The target was a BspA family leucine-rich repeat surface protein from Amylolactobacillus, possibly a single domain of it.

Target sequence: MKINPQEPFGTGDLLETPVTEDVLAKGIFGTAKWYIDTNGTMHIGPGNFGRLKQSTLSPWDVYKDKIKKIIFPVTEKIIANTDSGYLFANLTNLEKIENINNWDTSNVTNMRYMFADASGITNLALSNFDTAKVIDMTNIFGGMTSLQTDNIW

Starting nanobody (VHH), numbered sequentially rather than by an antibody scheme: QVQLQESGGGSVQAGGSLKLSCAASGRTFSPNQMGWFRQAPGQDREFVATIFWNGITLYADSVKGRFTISRDNAKNTGYLQMNSLKPEDTAVYYCAAIYDRGKSALDADYYWGQGTQVTVSS

Structure prediction before any mutation:
């Protein structure tokens, strides 16, 4: 089977990265491109995230131990899927998320386990999260044992 | 075996206030998350509010600014202060609690109370 890590199939699929010096992994989730650089920073491009369907494992789960930082897009928005559960679960080495206010959550109904076991995060600023339509927030922060409560919303 | 017992429901005129309590028993430690849901006759159960172990709260839009969720970990009890009540707040209110089993938050157990009736007259 041919694997094209620059144009992967939909949600949950793992793809081989191209041979480059600058990335550990890259792919497309929904319409949003993403990549993980050699410093452990995951960069998320603009567009629309896909959904995990029957999977509880993100497309980047195989690299979960390598992800130390996530950077959301700076100028254009990334739009959440209505089902955004588990997307950043099990990222136990994740210490920092930047530009998360550019993640449009206005249509999200399900945020279950979104940051579960992200035990290295100390600060998470979610003042721009739109939870108006959310009906499932089961353990969204479960296992975030280092999370400080100041200024989360 | 965890049991949740709601109390504090009753009848009140529009504009009034009620405070619901949810006492958890069966564990010596506090739940990771507590929440309140409600179900009006002929409708699906809907989310009202939730509070996490670290004090973070989330509310349904329909109750923001009027309802306040809180918890007392020493008593294993959650609370829902309901102010400026409206007839559309009439429902059976259910408490829910989530306990992590140990190594991963993904191994959580979910428990429900039996519900308490809140009736708001116009």
């Amino acid at each position: 089977m041919k694997i094209n890590p620059q144009e992967p199939f939909g949600t949950g699929d793992l793809l081989e990265t191209p041979v480059t010096e600058d990335v550990l992994a890259k792919g497309i989730f929904g319409t949003a491109k993403w990549y993980i650089d050699t410093n452990g920073t995951m960069h998320i491009g603009p567009g629309n995230f896909g959904r995990l369907k029957q999977s509880t494992l993100s497309p980047w789960d195989v690299y979960k131990d390598k992800i130390k930082k996530i950077i959301f897009p700076v100028t254009e928005k990334i739009i959440a899927n209505t089902d955004s559960g588990y997307l950043f679960a099990n990222l136990t080495n994740l210490e920092k998320i930047e530009n998360i206010n550019n993640w449009d959550t206005s249509n999200v109904t399900n945020m279950r386990y979104m940051f579960a076991d992200a035990s290295g995060i100390t600060n998470l600023a979610l003042s721009n999260f739109d939870t108006a339509k959310v009906i499932d927030m089961t353990n969204i922060f479960g296992g975030m044992t280092s999370l400080q409560t100041d200024n989360i919303w | 075996q965890v049991q949740l017992q709601e109390s504090g429901g009753g009848s009140v005129q529009a504009g009034g206030s009620l405070k619901l309590s949810c006492a958890a028993s069966g564990r010596t430690f506090s739940p990771n998350q507590m929440g309140w849901f409600r179900q009006a006759p002929g409708q699906d159960r809907e989310f009202v509010a939730t509070i996490f172990w670290n004090g973070i709260t989330l509310y349904a839009d329909s109750v923001k600014g009027r309802f306040t969720i809180s918890r007392d970990n020493a008593k294993n009890t959650g609370y829902l202060q309901m102010n400026s009540l409206k007839p559309e707040d009439t429902a059976v209110y259910y408490c829910a609690a989530i306990y992590d089993r140990g190594k991963s938050a993904l191994d959580a157990d979910y428990y429900w109370g039996q519900g308490t009736q809140v009736t708001v007259s116009s």

All structures and outcomes described here were predicted, and none came from a binding measurement.

## Mutant 1: position 98

Asparagine in place of Ile98, in the binder's CDR3, gave a predicted loss. Neither this mutant nor the starting nanobody had a reliable pose, so contacts could not explain the difference. The starting sequence remained the working design.

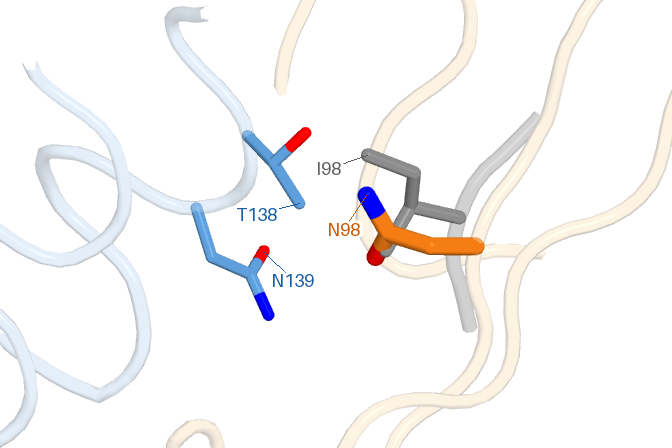
Asparagine in place of binder Ile98 near target Thr138 and Asn139, with the old side chain gray, the new one orange and target residues blue. In every panel, a dashed line is a polar contact in that particular model; the description keeps to bonds found in a majority of the models.

## Mutant 2: position 108

Proline in place of CDR3 Ala108 produced a predicted gain and was kept. The binder now had a credible pose, with Pro108 resting against target Tyr113. Proline restricts the backbone and pairs well with aromatic rings, and either property may have helped.

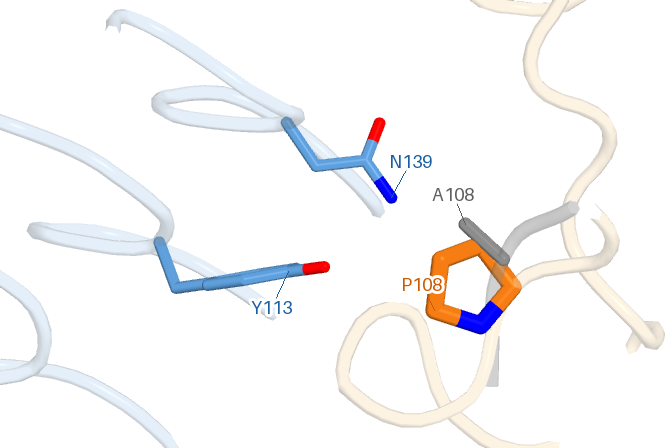
Proline in place of binder Ala108, with target Tyr113 and Asn139.

## Mutant 3: position 58

With phenylalanine in place of CDR2 Leu58, the working design advanced by a predicted gain. Leucine had touched target Thr131, Val134 and Met137, whereas the ring met Met137, Phe141 and Trp153, a patch that plausibly suited an aromatic partner. Binder Asp61 also reached target Ala132, while binder Phe52 left target Met137.

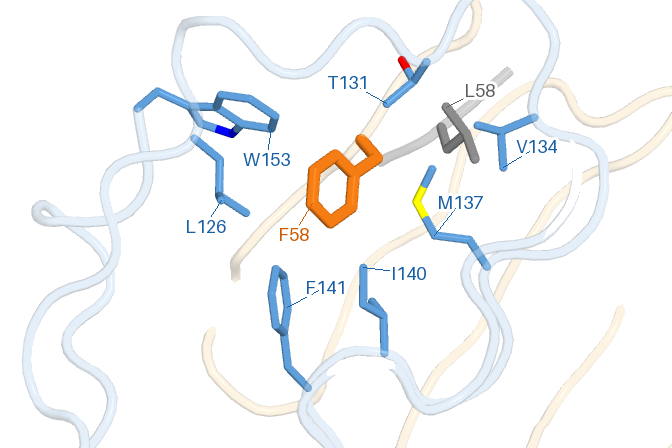
Phenylalanine in place of binder Leu58, with nearby target residues including Met137, Phe141 and Trp153.

## Mutant 4: position 53

Serine in place of CDR2 Trp53 led to a predicted loss and was dropped. The indole had lain against target Phe141 and Met144, but serine, probably too small to cover them, made no lasting contact. Binder Phe58 also parted from target Trp153.

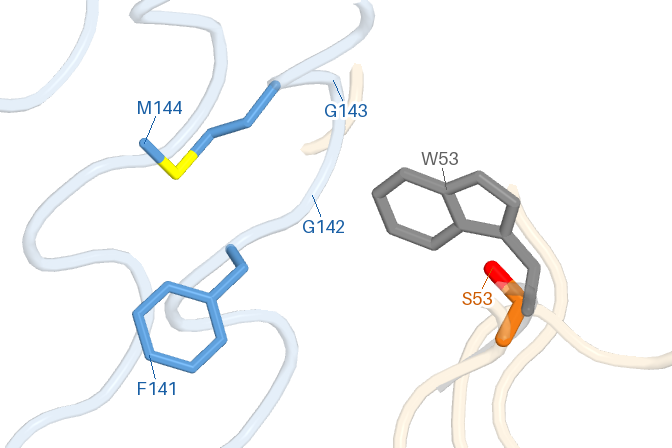
Serine in place of binder Trp53, beside target residues Phe141 to Met144.

## Mutant 5: position 54

Isoleucine in place of CDR2 Asn54 entered the working design with a predicted gain. Asparagine had only grazed target Leu147 and Thr149, and isoleucine settled against both. A branched hydrocarbon was likely a better match than an amide for this largely nonpolar surface.

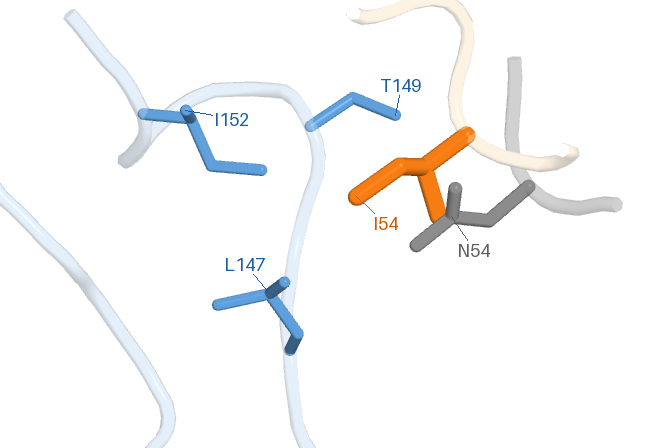
Isoleucine in place of binder Asn54, with target Leu147, Thr149 and Ile152.

## Mutant 6: position 32

For glycine in place of CDR1 Asn32, the result was a predicted gain, and the replacement was retained. A hydrogen bond to target Asn139 disappeared, and glycine formed no steady contact. In CDR3, however, Ser104 gained a hydrogen bond to target Asp117, and Ala105 met target Ala116. Removing the side chain may have let that loop seat more closely.

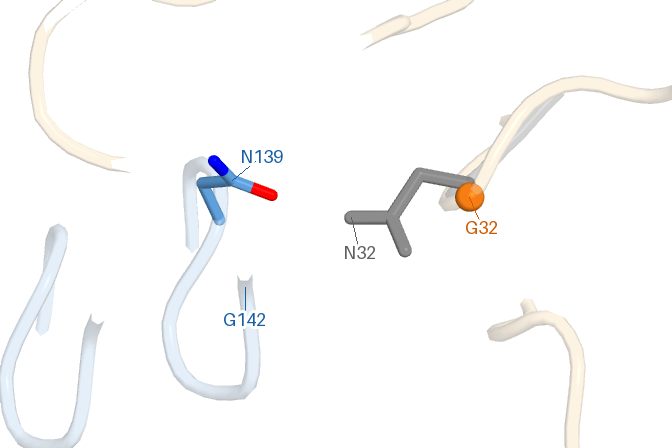
Glycine in place of binder Asn32, with target Asn139 and Gly142.

## Mutant 7: position 98

Arginine in place of CDR3 Ile98 caused a large predicted loss and was discarded. Isoleucine had sat against target Thr138 and Asn139, while the mutant had no reliable pose. Together with the asparagine result, this suggested a site favoring compact, nonpolar side chains.

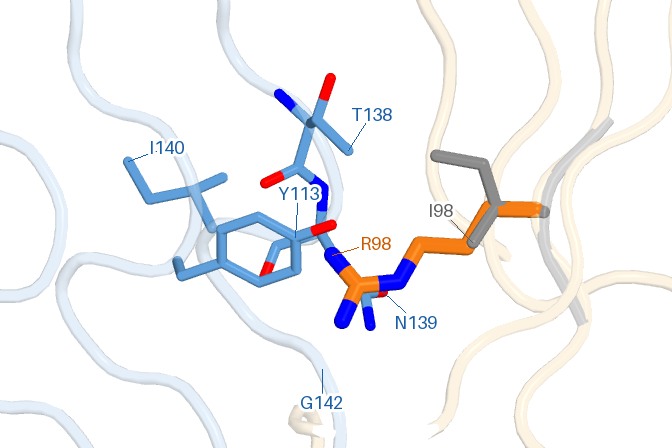
Arginine in place of binder Ile98, overlaid on the earlier design's pose near target Thr138 and Asn139.

## Mutant 8: positions 58 and 106

Asparagine in place of CDR2 Phe58, combined with proline in place of CDR3 Leu106, gave a large predicted loss. Neither was kept. Phe58 had covered target Thr131, Met137 and Phe141, and Leu106 had touched target Tyr86, Ala89, Tyr113 and Ala116. No credible pose remained. Lost nonpolar packing or a distorted loop could have been responsible, but the two effects could not be separated.

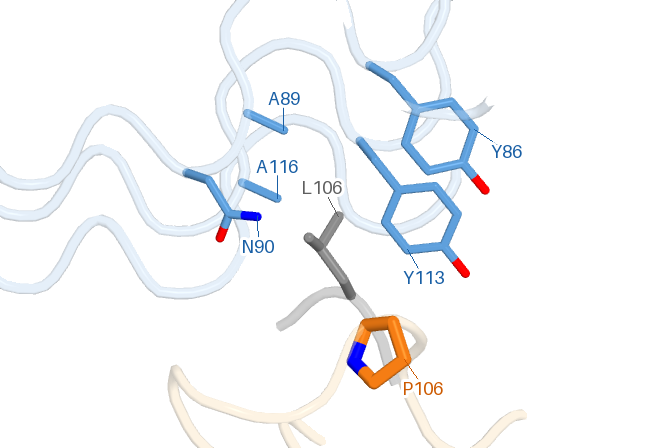
Proline in place of binder Leu106, overlaid on the earlier design's pose near target Tyr86, Ala89, Tyr113 and Ala116.

## Mutant 9: position 110

Aspartate in place of CDR3 Tyr110 was set aside after a large predicted loss. Tyrosine had hydrogen-bonded to target Tyr113 and leaned on Thr138, whereas aspartate held no contact and the pose shifted. Binder Lys103 picked up target Tyr86 and Asp117, but binder Asp100, Ser104 and Ala105 lost their links to target Asn139, Asp117 and Ala116, respectively. This wider rearrangement may have mattered more than the missing ring.

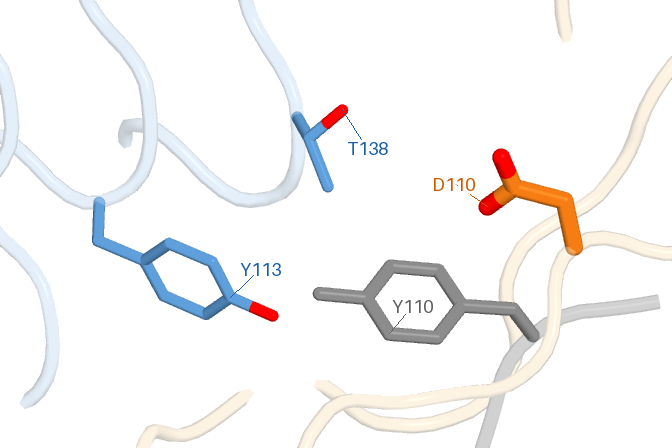
Aspartate in place of binder Tyr110, with target Tyr113 and Thr138.

## Mutant 10: position 53

Isoleucine in place of CDR2 Trp53 brought a large predicted loss, so tryptophan stayed. Like serine, isoleucine failed to maintain the contacts with target Phe141 and Met144. Hydrophobicity alone was apparently insufficient without the reach of the broad indole ring.

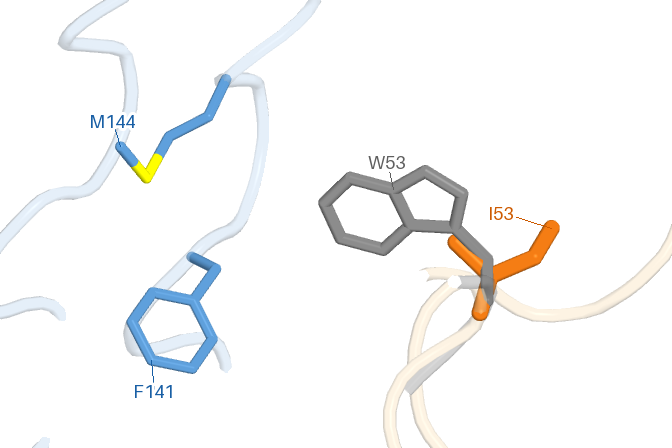
Isoleucine in place of binder Trp53, with target Phe141 and Met144.

## Mutant 11: position 56

Valine in place of CDR2 Ile56 was predicted to be roughly neutral and was not adopted. It still touched target Ile152 but exchanged Phe141 for Trp153, while binder Ala105 lost target Ala116. The nonpolar patch seemed to accept either branched residue.

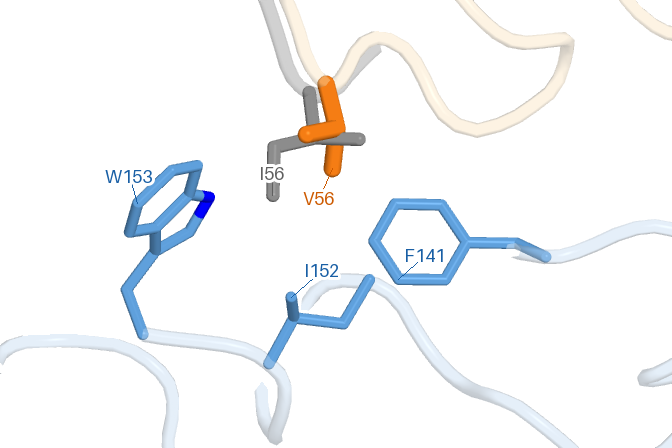
Valine in place of binder Ile56, with target Phe141, Ile152 and Trp153.

## Mutant 12: position 98

Valine in place of CDR3 Ile98 made little predicted difference, and isoleucine was retained. Valine held target Asn139 but not Thr138, and the hydrogen bond from binder Ser104 to target Asp117 lapsed. Unlike asparagine and arginine, it preserved the compact, nonpolar character that this position appeared to prefer.

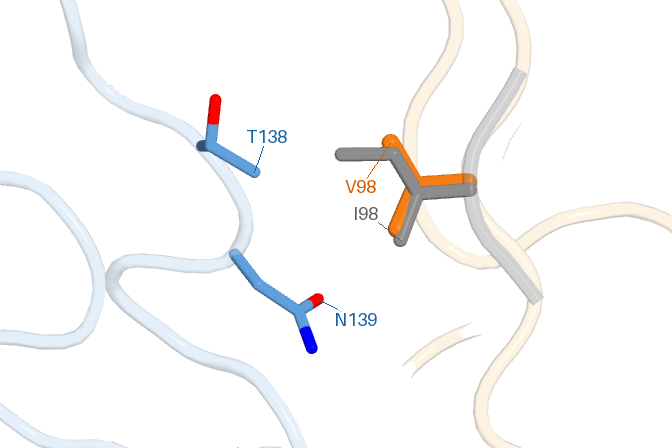
Valine in place of binder Ile98, with target Thr138 and Asn139.

## Mutant 13: position 54

With glycine in place of CDR2 Ile54, a large predicted loss followed, and the working design was unchanged. Isoleucine, by then lying against target Leu147 and Ile152, gave way to a faint contact with Thr149. Binder Trp53, Ala105 and Tyr110 also lost target Phe141, Ala116 and Thr138, respectively. As the earlier gain over asparagine suggested, nonpolar bulk here probably helped anchor the binder.

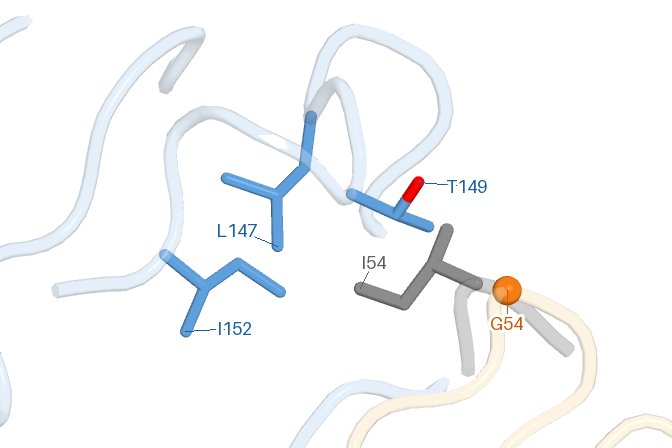
Glycine in place of binder Ile54, with target Leu147, Thr149 and Ile152.

## Mutant 14: positions 106 and 110

Valine in place of Leu106 and glutamate in place of Tyr110, both in CDR3, yielded a predicted gain and were carried forward together. Valine kept target Tyr86 and Tyr113 but released Ala89 and Ala116. Glutamate retained neither of tyrosine's contacts, and binder Ser104 lost its hydrogen bond to target Asp117.

These thinner contacts did not explain the gain, and neither replacement could be credited alone. The result did indicate that Tyr110 was dispensable in this combination, despite the earlier loss with aspartate.

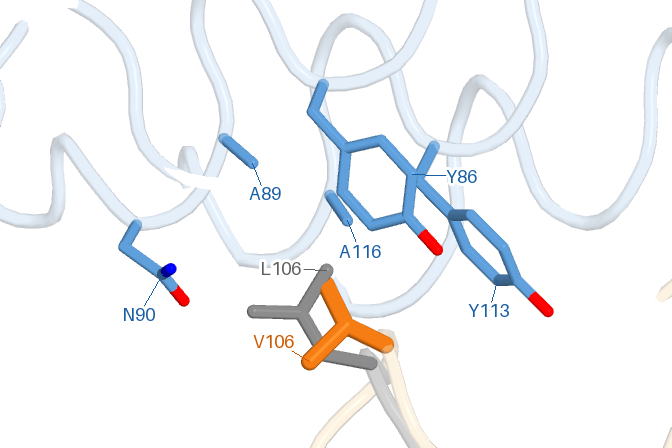
Valine in place of binder Leu106, with target Tyr86, Ala89, Tyr113 and Ala116.

## Mutant 15: position 52

Leucine in place of CDR2 Phe52 registered a predicted loss and was not kept. Phenylalanine had spanned target Ile140 and Phe141, while leucine reached only Phe141, and binder Phe58 lost its own contact with that residue. The ring may have both filled this site and supported neighboring packing.

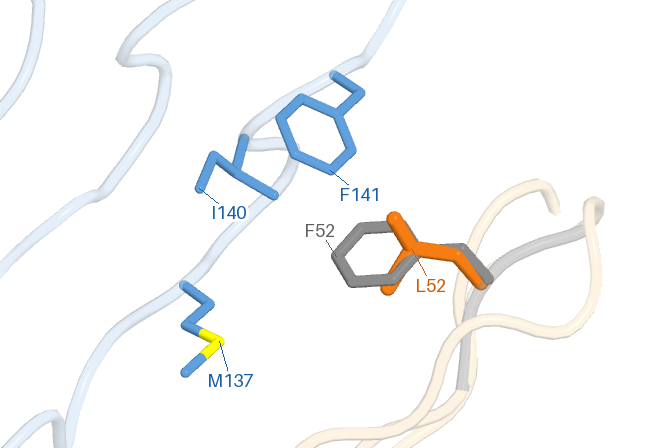
Leucine in place of binder Phe52, with target Met137, Ile140 and Phe141.

## Mutant 16: positions 59 and 100

Arginine in place of CDR2 Tyr59, paired with leucine in place of CDR3 Asp100, resulted in a large predicted loss, and both were dropped. Position 59 had no steady target contact before or after. Position 100 traded a hydrogen bond to target Asn139 for packing against Gly142. That trade was a plausible cause, although an indirect effect of arginine could not be excluded.

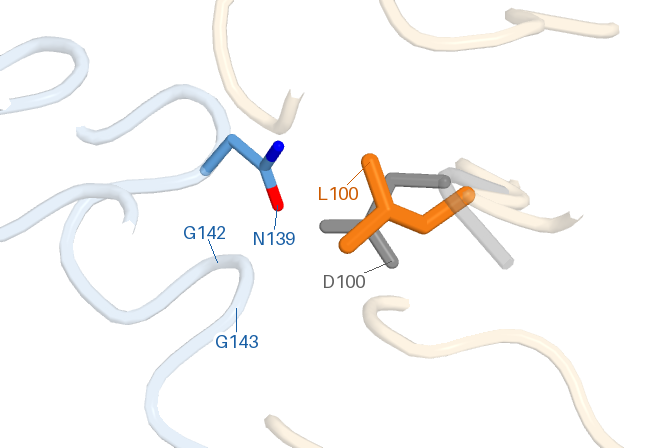
Leucine in place of binder Asp100, with target Asn139, Gly142 and Gly143.

## What the predictions favor

The best design was mutant 14, which carried Gly32, Ile54, Phe58, Val106, Pro108 and Glu110. It showed a large predicted gain over the start and had a confidently modelled interface.

Final sequence: QVQLQESGGGSVQAGGSLKLSCAASGRTFSPGQMGWFRQAPGQDREFVATIFWIGITFYADSVKGRFTISRDNAKNTGYLQMNSLKPEDTAVYYCAAIYDRGKSAVDPDEYWGQGTQVTVSS

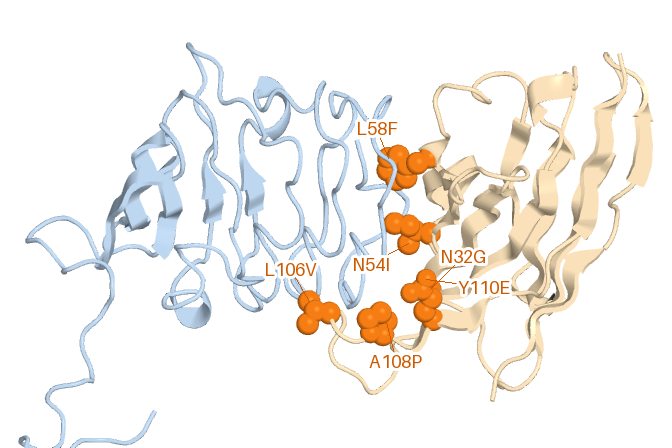
The final complex, with the target pale blue, the binder pale orange and side chains that differ from the start as orange spheres.

The predictions favored a hydrophobic CDR2 covering target Met137, Ile140, Phe141, Leu147 and Ile152. This meant aromatic rings at binder positions 52, 53 and 58, isoleucine at 54, and isoleucine or valine at 56. Framework Phe47 and Asp61 extended the modelled interface to target Ile135 and Ala132.

Target Asn139 was the polar focus, hydrogen-bonding with binder Gln33, Asp100 and the Ala105 backbone, which also bonded to target Asp117. Beside Asn139, binder position 98 favored isoleucine or valine. Binder Val106 met target Tyr86 and Tyr113, Pro108 also rested on that Tyr113, and glycine was preferred to asparagine at binder position 32.

The predictions argued against smaller, nonaromatic residues at binder positions 52 and 53, glycine at 54, asparagine or arginine at 98, and aspartate at 110. Asn58 with Pro106, and Arg59 with Leu100, were disfavored only as pairs, since none of the four was tested alone.